# Side-chain edits to a minibinder against a Geomicrobium mobilization protein

The target was a mobilization protein from Geomicrobium, possibly a single domain of it, and the binder was a 67-residue minibinder with three helices.

Target sequence: MAKVQLSHFRNGLTPPITAIANHLNYIEHKEPQQRFFGKSLTDRRAFVQKIDRQTSAIEPAFRLQISFSYLELDFKQVIQAAMWRLERQLRIDFDWIAMVHCESSDSHVHVIIRGCDLHGEPLIFYPSYVLQLKRQIEAIENEQLRNEEKEREIASYLINISRN

Starting binder: MSLSLEEAEELTREFRENSDYYAAIAAELRAAGDLRRAAQYARLAWIWDPEGPPEEGALGPLREVLN

Computed backbone of the complex, before any changes:
Amino acid sequence: MAKVQLSHFRNGLTPPITAIANHLNYIEHKEPQQRFFGKSLTDRRAFVQKIDRQTSAIEPAFRLQISFSYLELDFKQVIQAAMWRLERQLRIDFDWIAMVHCESSDSHVHVIIRGCDLHGEPLIFYPSYVLQLKRQIEAIENEQLRNEEKEREIASYLINISRN
Amino acid sequence: MSLSLEEAEELTREFRENSDYYAAIAAELRAAGDLRRAAQYARLAWIWDPEGPPEEGALGPLREVLN
């Protein structure tokens, strides 16, 4: 099953902007083979600068950790499609950046959503967004598995007719 | 519905943790005299409270699973 876990950057002693910058730096160093992806900006420093310049945000940013039902998925595609569907469902243009974290038995995606949307409106991240995003992720996972099954069937067919 | 009882219980626990996080911030802001922001975070704590009123909080989405 897919899991969407929301967490926060406030921890009392560390200023939120510092915590956000440290987190993005940490995940970049943790996965040197991976690249940030997101809505528009893929440079972590530029993304932090957008957060720092916000004037109306309640929370400066939101952190998601997303794990998946299956180990062998295109996680970047899953997250890009799921976020797009969530944005259409909510009529919100999120500003977000993400990184895939791959381990041998546990892969997840870190997603950071800026506290304002692309139109400058402050965001409240409602509990229903967690449930809706989980549903969108699971839908995309299932579509990806069905497409992979079709691709294997076509490949097996082509091998069989090339032998004959 | 695809959400299992175990998933619903885990989400309820996570939602309670988020509610407690927001309530703690509201308390800090109140102690500091920032009453406007304290009210904003108190409202967020209500929104995320899995045991709060169903009209305002997390329970709307979870109710359909847990009932």
């Amino acid at each position: 099953m897919a899991k969407v876990q929301l967490s926060h950057f406030r921890n009392g002693l560390t200023p939120p902007i510092t915590a956000i910058a440290n987190h993005l730096n940490y995940i970049e160093h943790k996965e040197p083979q991976q690249r940030f992806f997101g809505k528009s900006l893929t440079d972590r420093r530029a993304f932090v600068q957008k957060i720092d310049r916000q004037t109306s945000a309640i929370e400066p940013a939101f952190r998601l950790q997303i794990s998946f039902s299956y180990l062998e998925l295109d996680f970047k595609q899953v997250i890009q499609a799921a976020m797009w569907r969530l944005e259409r469902q909510l009529r919100i243009d999120f500003d977000w950046i993400a990184m895939v974290h791959c381990e041998s038995s546990d892969s997840h995606v870190h997603v950071i959503i800026r506290g304002c949307d692309l139109h400058g409106e402050p965001l409240i991240f409602y509990p229903s967004y967690v449930l809706q995003l989980k549903r969108q992720i699971e839908a995309i996972e299932n579509e990806q598995l069905r497409n992979e099954e079709k691709e294997r069937e076509i490949a097996s067919y082509l091998i069989n007719i090339s032998r004959n | 519905m695809s959400l299992s009882l175990e998933e619903a219980e885990e989400l309820t626990r996570e939602f309670r943790e988020n509610s407690d996080y927001y309530a703690a911030i509201a308390a800090e802001l109140r102690a500091a005299g920032d009453l406007r922001r304290a009210a904003q975070y108190a409202r967020l704590a209500w929104i995320w409270d899995p045991e709060g009123p169903p009209e305002e909080g997390a329970l709307g989405p979870l109710r359909e699973v847990l009932n």

The site included the target's Val4–Ser7 strand, loop residues such as His8, Arg10 and Glu59, and the stretch from Ile124 into the helix bearing Pro127, Val130, Leu131 and Lys134. All structures and effects on binding described here were computed, and none was measured in a laboratory. Each design made one edit to the best design so far, initially the starting binder.

## Around the target's Pro127

W48L replaced the binder's helix 2 tryptophan, which touched target Leu6, Phe125, Tyr126, Pro127 and Val130 and hydrogen-bonded to the Phe125 backbone. Versus the starting binder, it was predicted to bind far worse. Leucine reached only Tyr126, and the binder settled differently on the target. The smaller side chain probably could not span this broad nonpolar surface.

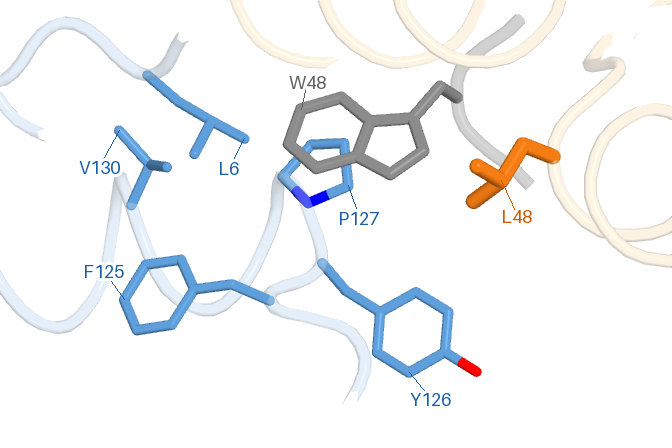
W48L beside target Leu6, Phe125, Tyr126, Pro127 and Val130, with the old side chain gray, the new one orange and target residues blue, as in all close-ups. Here and below, any dashes link polar atoms that lie close in one sampled model; the description keeps to bonds found in a majority of the models.

P61V changed a helix 3 proline lying against target Ser128 and Leu131. The predicted outcome was essentially no change in affinity. Valine kept these contacts and added Pro127, while binder Glu7 lost its salt bridge to target Lys134. Gains and losses may have balanced.

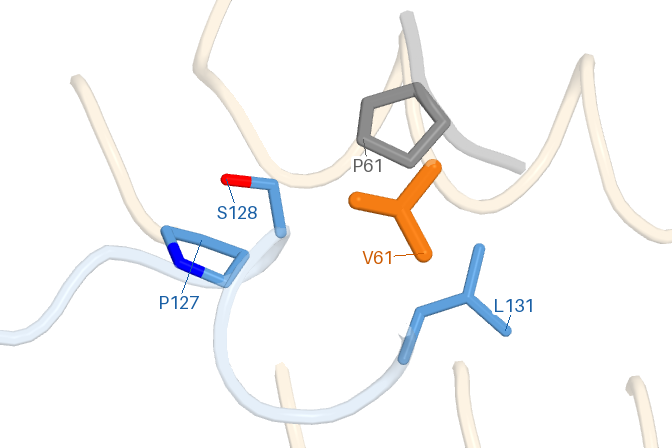
P61V with target Pro127, Ser128 and Leu131.

F15L altered a helix 1 phenylalanine resting on target Pro127 and Val130. With this edit included, the binder was expected to underperform the starting design. Leucine retained Pro127 but not Val130, suggesting that it covered too little of the hydrophobic patch.

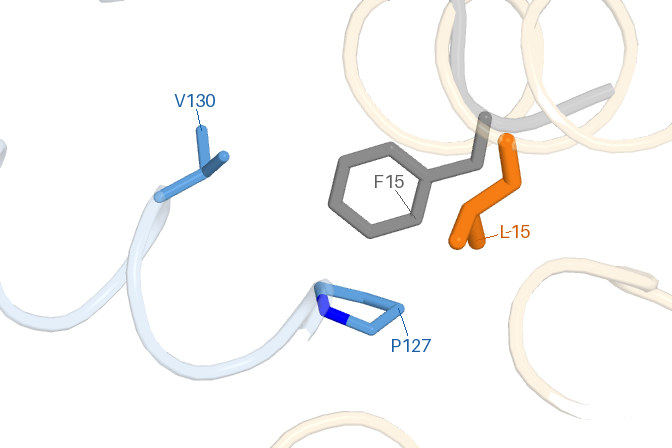
F15L with target Pro127 and Val130.

## Helix 1 and the target's polar residues

Y22M exchanged a tyrosine that lay against target His8 and Glu59. Swapped into the starting binder, it greatly impaired modelled binding. Methionine only grazed His8 and no longer met Glu59. A flexible chain was probably a poor substitute for a flat ring between these loops.

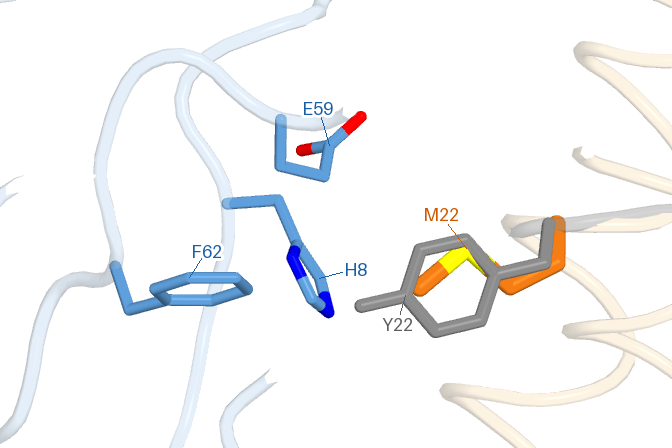
Y22M with target His8, Glu59 and Phe62.

E7I removed a glutamate that touched target Met1 and formed a salt bridge with Lys134, while sitting near the like-charged Glu138. Versus the starting binder, it was predicted to bind about equally well. Isoleucine kept only the Met1 contact. Losing an attraction and a repulsion together may have had little net effect.

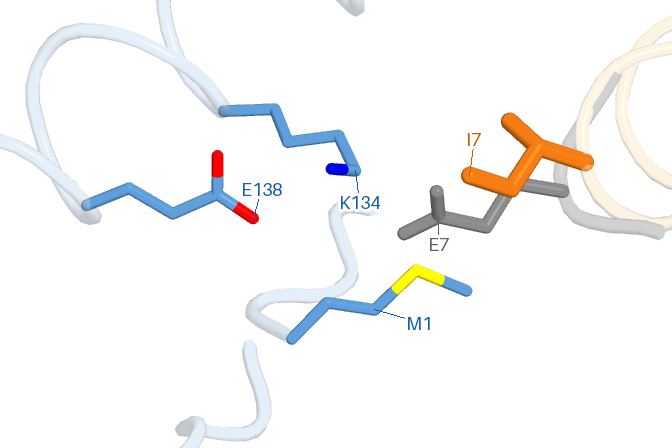
E7I with target Met1, Lys134 and Glu138.

Y21R replaced a tyrosine that leaned on target His8 and Arg10 and hydrogen-bonded to Glu59. The prediction was a large loss of affinity. Arginine still touched His8, formed a salt bridge with Glu59 and bonded to the Arg10 backbone, but the packing against Arg10 disappeared. The new polar contacts apparently could not replace the ring, and a positive charge near Arg10 may have added a cost.

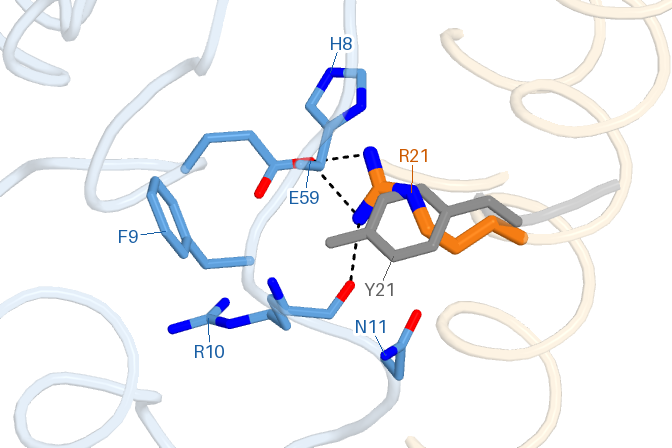
Y21R with target His8, Phe9, Arg10, Asn11 and Glu59.

## The nonpolar patch at Pro127 and Val130

W48Y put a different aromatic residue in place of the tryptophan spanning target Leu6, Phe125–Pro127 and Val130. Carrying this edit, the binder was expected to fall far below the starting design. Tyrosine preserved the Phe125 backbone hydrogen bond and contacts with Leu6, Tyr126 and Pro127, but lost the packing against Phe125 and Val130. Together with W48L, this suggested that the full breadth of the indole ring mattered.

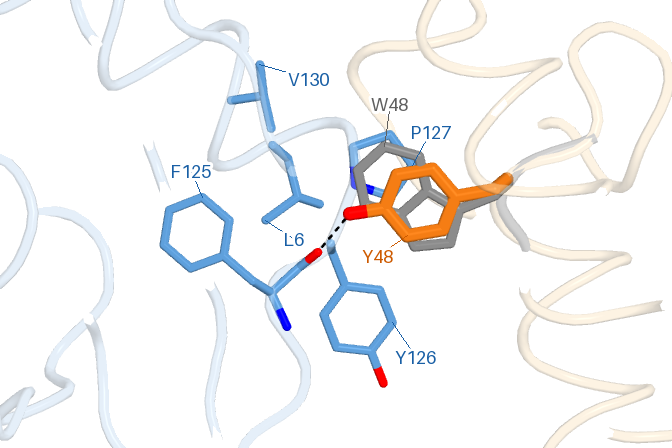
W48Y with target Leu6, Phe125, Tyr126, Pro127 and Val130.

F15Y added a hydroxyl to the ring that touched target Pro127 and Val130. Introduced into the starting binder, it weakened predicted binding. Tyrosine hydrogen-bonded to the Pro127 backbone, but the binder moved and the ring left Val130. Both replacements of binder Phe15 had given up Val130, a plausible shared cause.

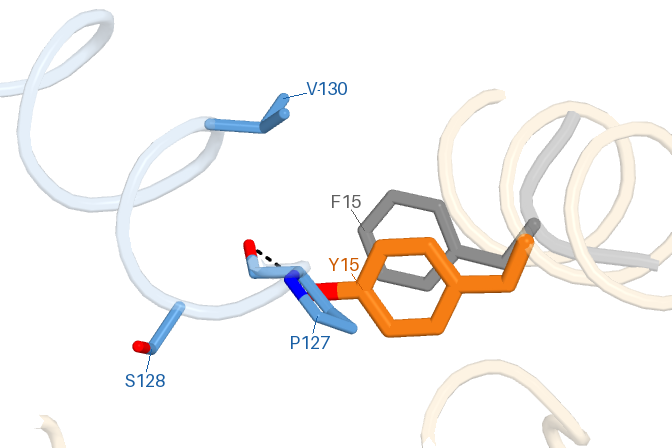
F15Y with target Pro127, Ser128 and Val130.

## The target's N-terminal region and adjoining loop

E14Q neutralized a helix 1 glutamate that formed a salt bridge with target Lys3. Versus the starting binder, it was predicted to bind better, and it became the best design so far. Glutamine lay against Gln5 and hydrogen-bonded to the backbone of Val4 and Leu6. Binder Asn18 also bonded to the Leu6 backbone, and binder Tyr22 to target His8. An uncharged side chain probably settled against the strand more readily than a carboxylate, which is costly to strip of water. The following designs all started from this one.

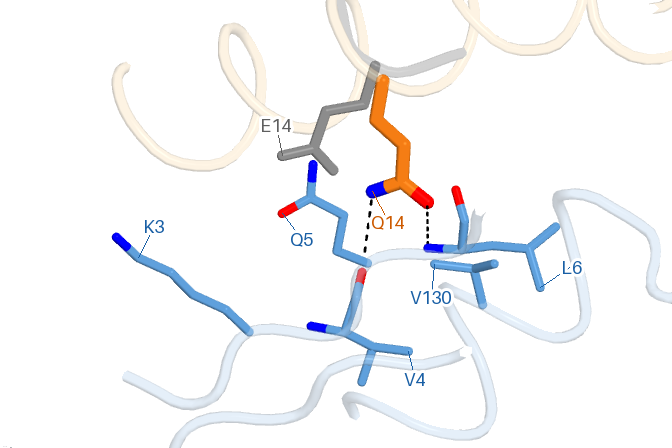
E14Q with target Lys3, Val4, Gln5, Leu6 and Val130.

E7I was then tested alongside E14Q, with the binder's glutamate still near target Met1, Lys134 and Glu138. The predicted affinity was again about unchanged. Isoleucine made nonpolar contact with Met1 and Lys134, further suggesting that the salt bridge was dispensable.

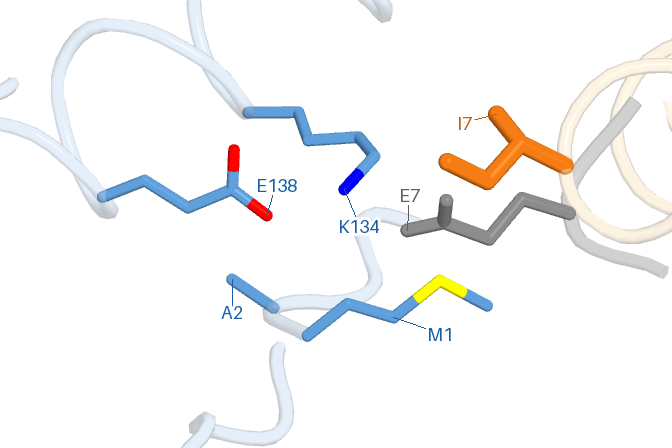
E7I with target Met1, Ala2, Lys134 and Glu138.

Y21F removed the hydroxyl from a tyrosine that now touched target His8, Arg10 and Glu59 and hydrogen-bonded to the last of these. With it included, the binder was expected to track the best design so far closely. Phenylalanine kept the packing without the hydrogen bond. Set beside Y21R, this pointed to the aromatic ring as the useful feature.

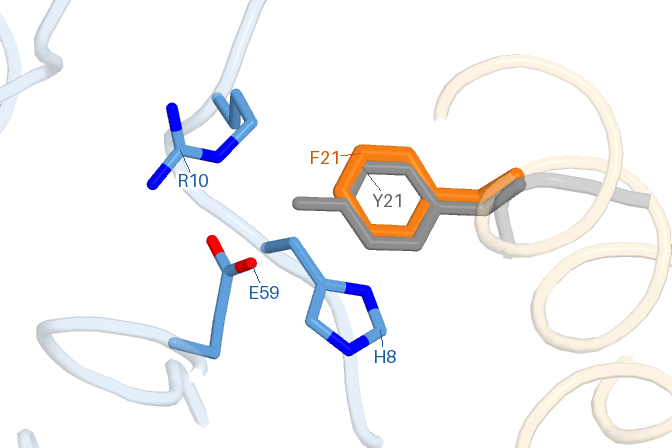
Y21F with target His8, Arg10 and Glu59.

E7Y placed a ring where glutamate had touched target Met1 and paired with Lys134. Swapped into the best design so far, it impaired modelled binding. Tyrosine reached Met1, Lys3, Lys134 and the Val4 backbone, while binder Leu11 and Phe15 lost contact with target Leu131. Its bulk may have disturbed the seating of helix 1, although the tolerated E7I had shed those contacts too, so the cause remained unclear.

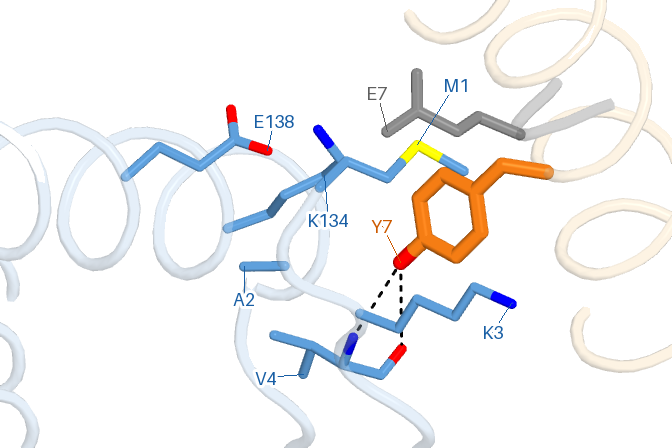
E7Y with target Met1, Ala2, Lys3, Val4, Lys134 and Glu138.

## Helices 2 and 3 at Tyr126 and Pro127

L59F enlarged a helix 3 leucine that touched target Pro127. Versus the best design so far, it was predicted to bind about as well. Phenylalanine likewise met only Pro127, so its extra surface apparently went unused.

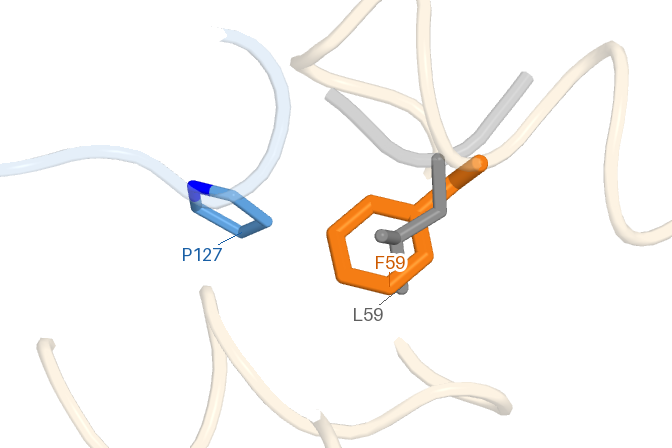
L59F with target Pro127.

W48L was repeated in the E14Q design, where the tryptophan contacted target Leu6, Tyr126 and Pro127. The predicted outcome was a loss of affinity. As before, leucine touched only Tyr126 and the binder was repositioned. The contacts gained along the target's strand seemingly did not remove the need for the large ring.

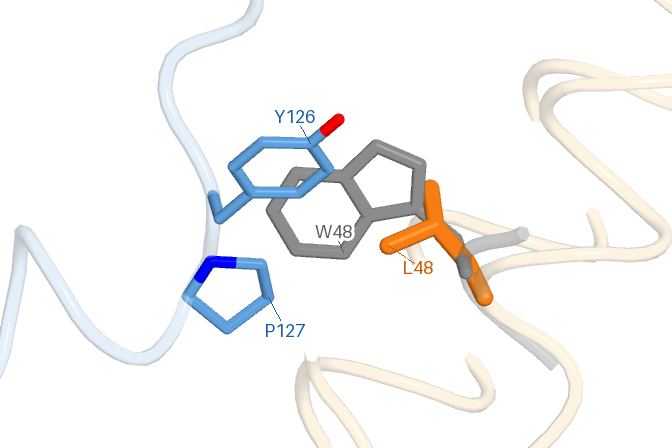
W48L with target Tyr126 and Pro127, the old binder superimposed on the new pose.

## The Val4–Ser7 strand

Q14M replaced the glutamine that touched target Gln5 and bonded to the Val4 and Leu6 backbone. With methionine there, the binder was expected to keep pace with the best design so far. The hydrogen bonds gave way to packing against Gln5, Leu6 and Val130. Either kind of contact appeared sufficient, and what both residues shared, unlike the original glutamate, was a lack of charge.

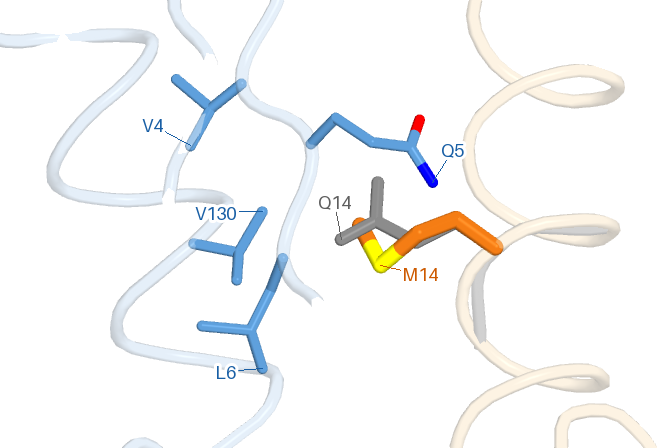
Q14M with target Val4, Gln5, Leu6 and Val130.

## The margins of the site

L59I moved the branch point of the leucine touching target Pro127. Placed in the best design so far, it left modelled binding essentially unaltered. Isoleucine made no consistent contact with the target, implying, as L59F had, that this position contributed little.

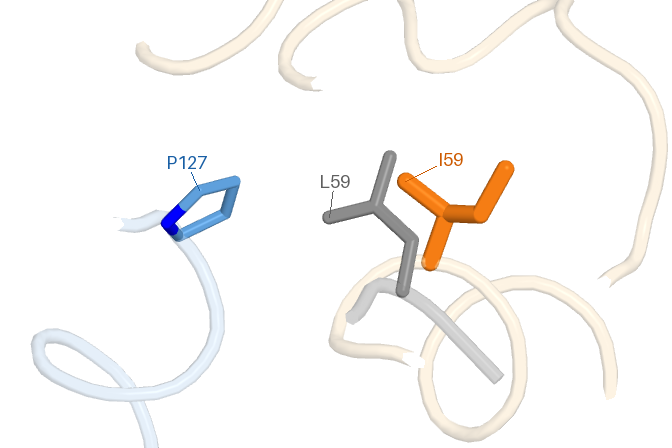
L59I with target Pro127.

I25D introduced an acid in helix 1 where isoleucine only brushed target Arg10 and Glu59. Versus the best design so far, it was predicted to bind about equally well. Aspartate formed a salt bridge with Arg10 and a hydrogen bond to the Asn11 backbone, but binder Asn18 lost its hold on target His8. That loss, or competition from water, may have offset the new bonds.

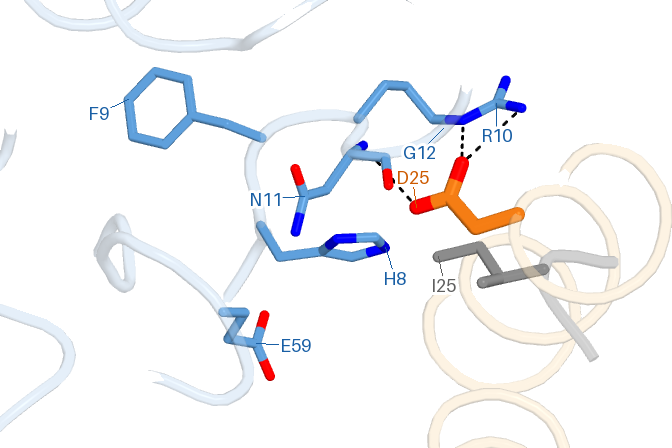
I25D with target His8, Phe9, Arg10, Asn11, Gly12 and Glu59.

I47Y changed a helix 2 isoleucine resting on target Tyr126 and Pro127. No appreciable change in affinity was predicted. The binder's tyrosine kept Tyr126 but lost Pro127, suggesting that this position, unlike its neighbour 48, did not need a close fit.

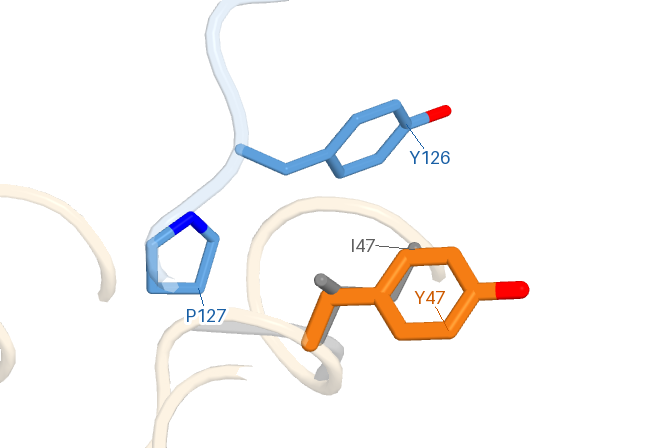
I47Y with target Tyr126 and Pro127.

P61V was tested in the E14Q design, where the proline had no persistent contact with the target. With this edit included, the binder was expected to outbind the best design so far, and the edit was retained. Valine reached target Pro127, Ser128 and Leu131, and binder Glu7 gained a salt bridge to target Arg135. Valine had earlier replaced a proline already touching this helix, whereas here it supplied missing contacts, which may explain the different outcomes.

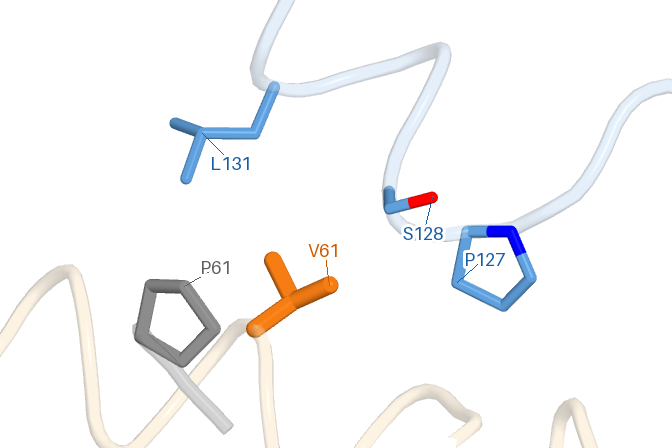
P61V with target Pro127, Ser128 and Leu131, the old binder superimposed on the new pose.

## The complete interface

The best design overall carried E14Q+P61V. It was predicted to bind far better than the starting binder, and its interface was modelled with confidence.

Final binder: MSLSLEEAEELTRQFRENSDYYAAIAAELRAAGDLRRAAQYARLAWIWDPEGPPEEGALGVLREVLN

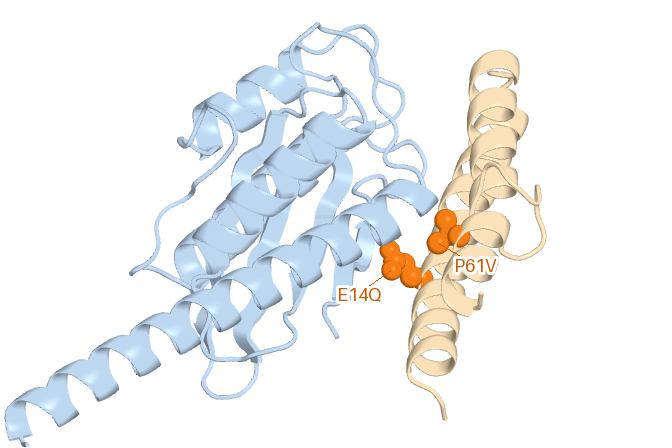
The final complex, with the target pale blue, the binder pale orange and side chains that differ from the start as orange spheres.

The predictions favored an interface carried by aromatic side chains in two areas. On the target's nonpolar surface around Leu6, Tyr126, Pro127 and Val130, they favored Trp48 and an unmodified Phe15 in the binder. Against target His8, Arg10 and Glu59, they favored Tyr22 and either tyrosine or phenylalanine at binder position 21. Position 14 was best uncharged, with glutamine or methionine facing the target's strand, and valine at 61 helped cover the target's helix once Gln14 was present.

Binder positions 25, 47 and 59 tolerated the replacements tried, and position 7 accepted isoleucine but not tyrosine. The predictions argued against shrinking Trp48, giving up the rings at 15, 21 or 22, or adding a hydroxyl at 15. New hydrogen bonds or salt bridges did not make up for lost aromatic packing.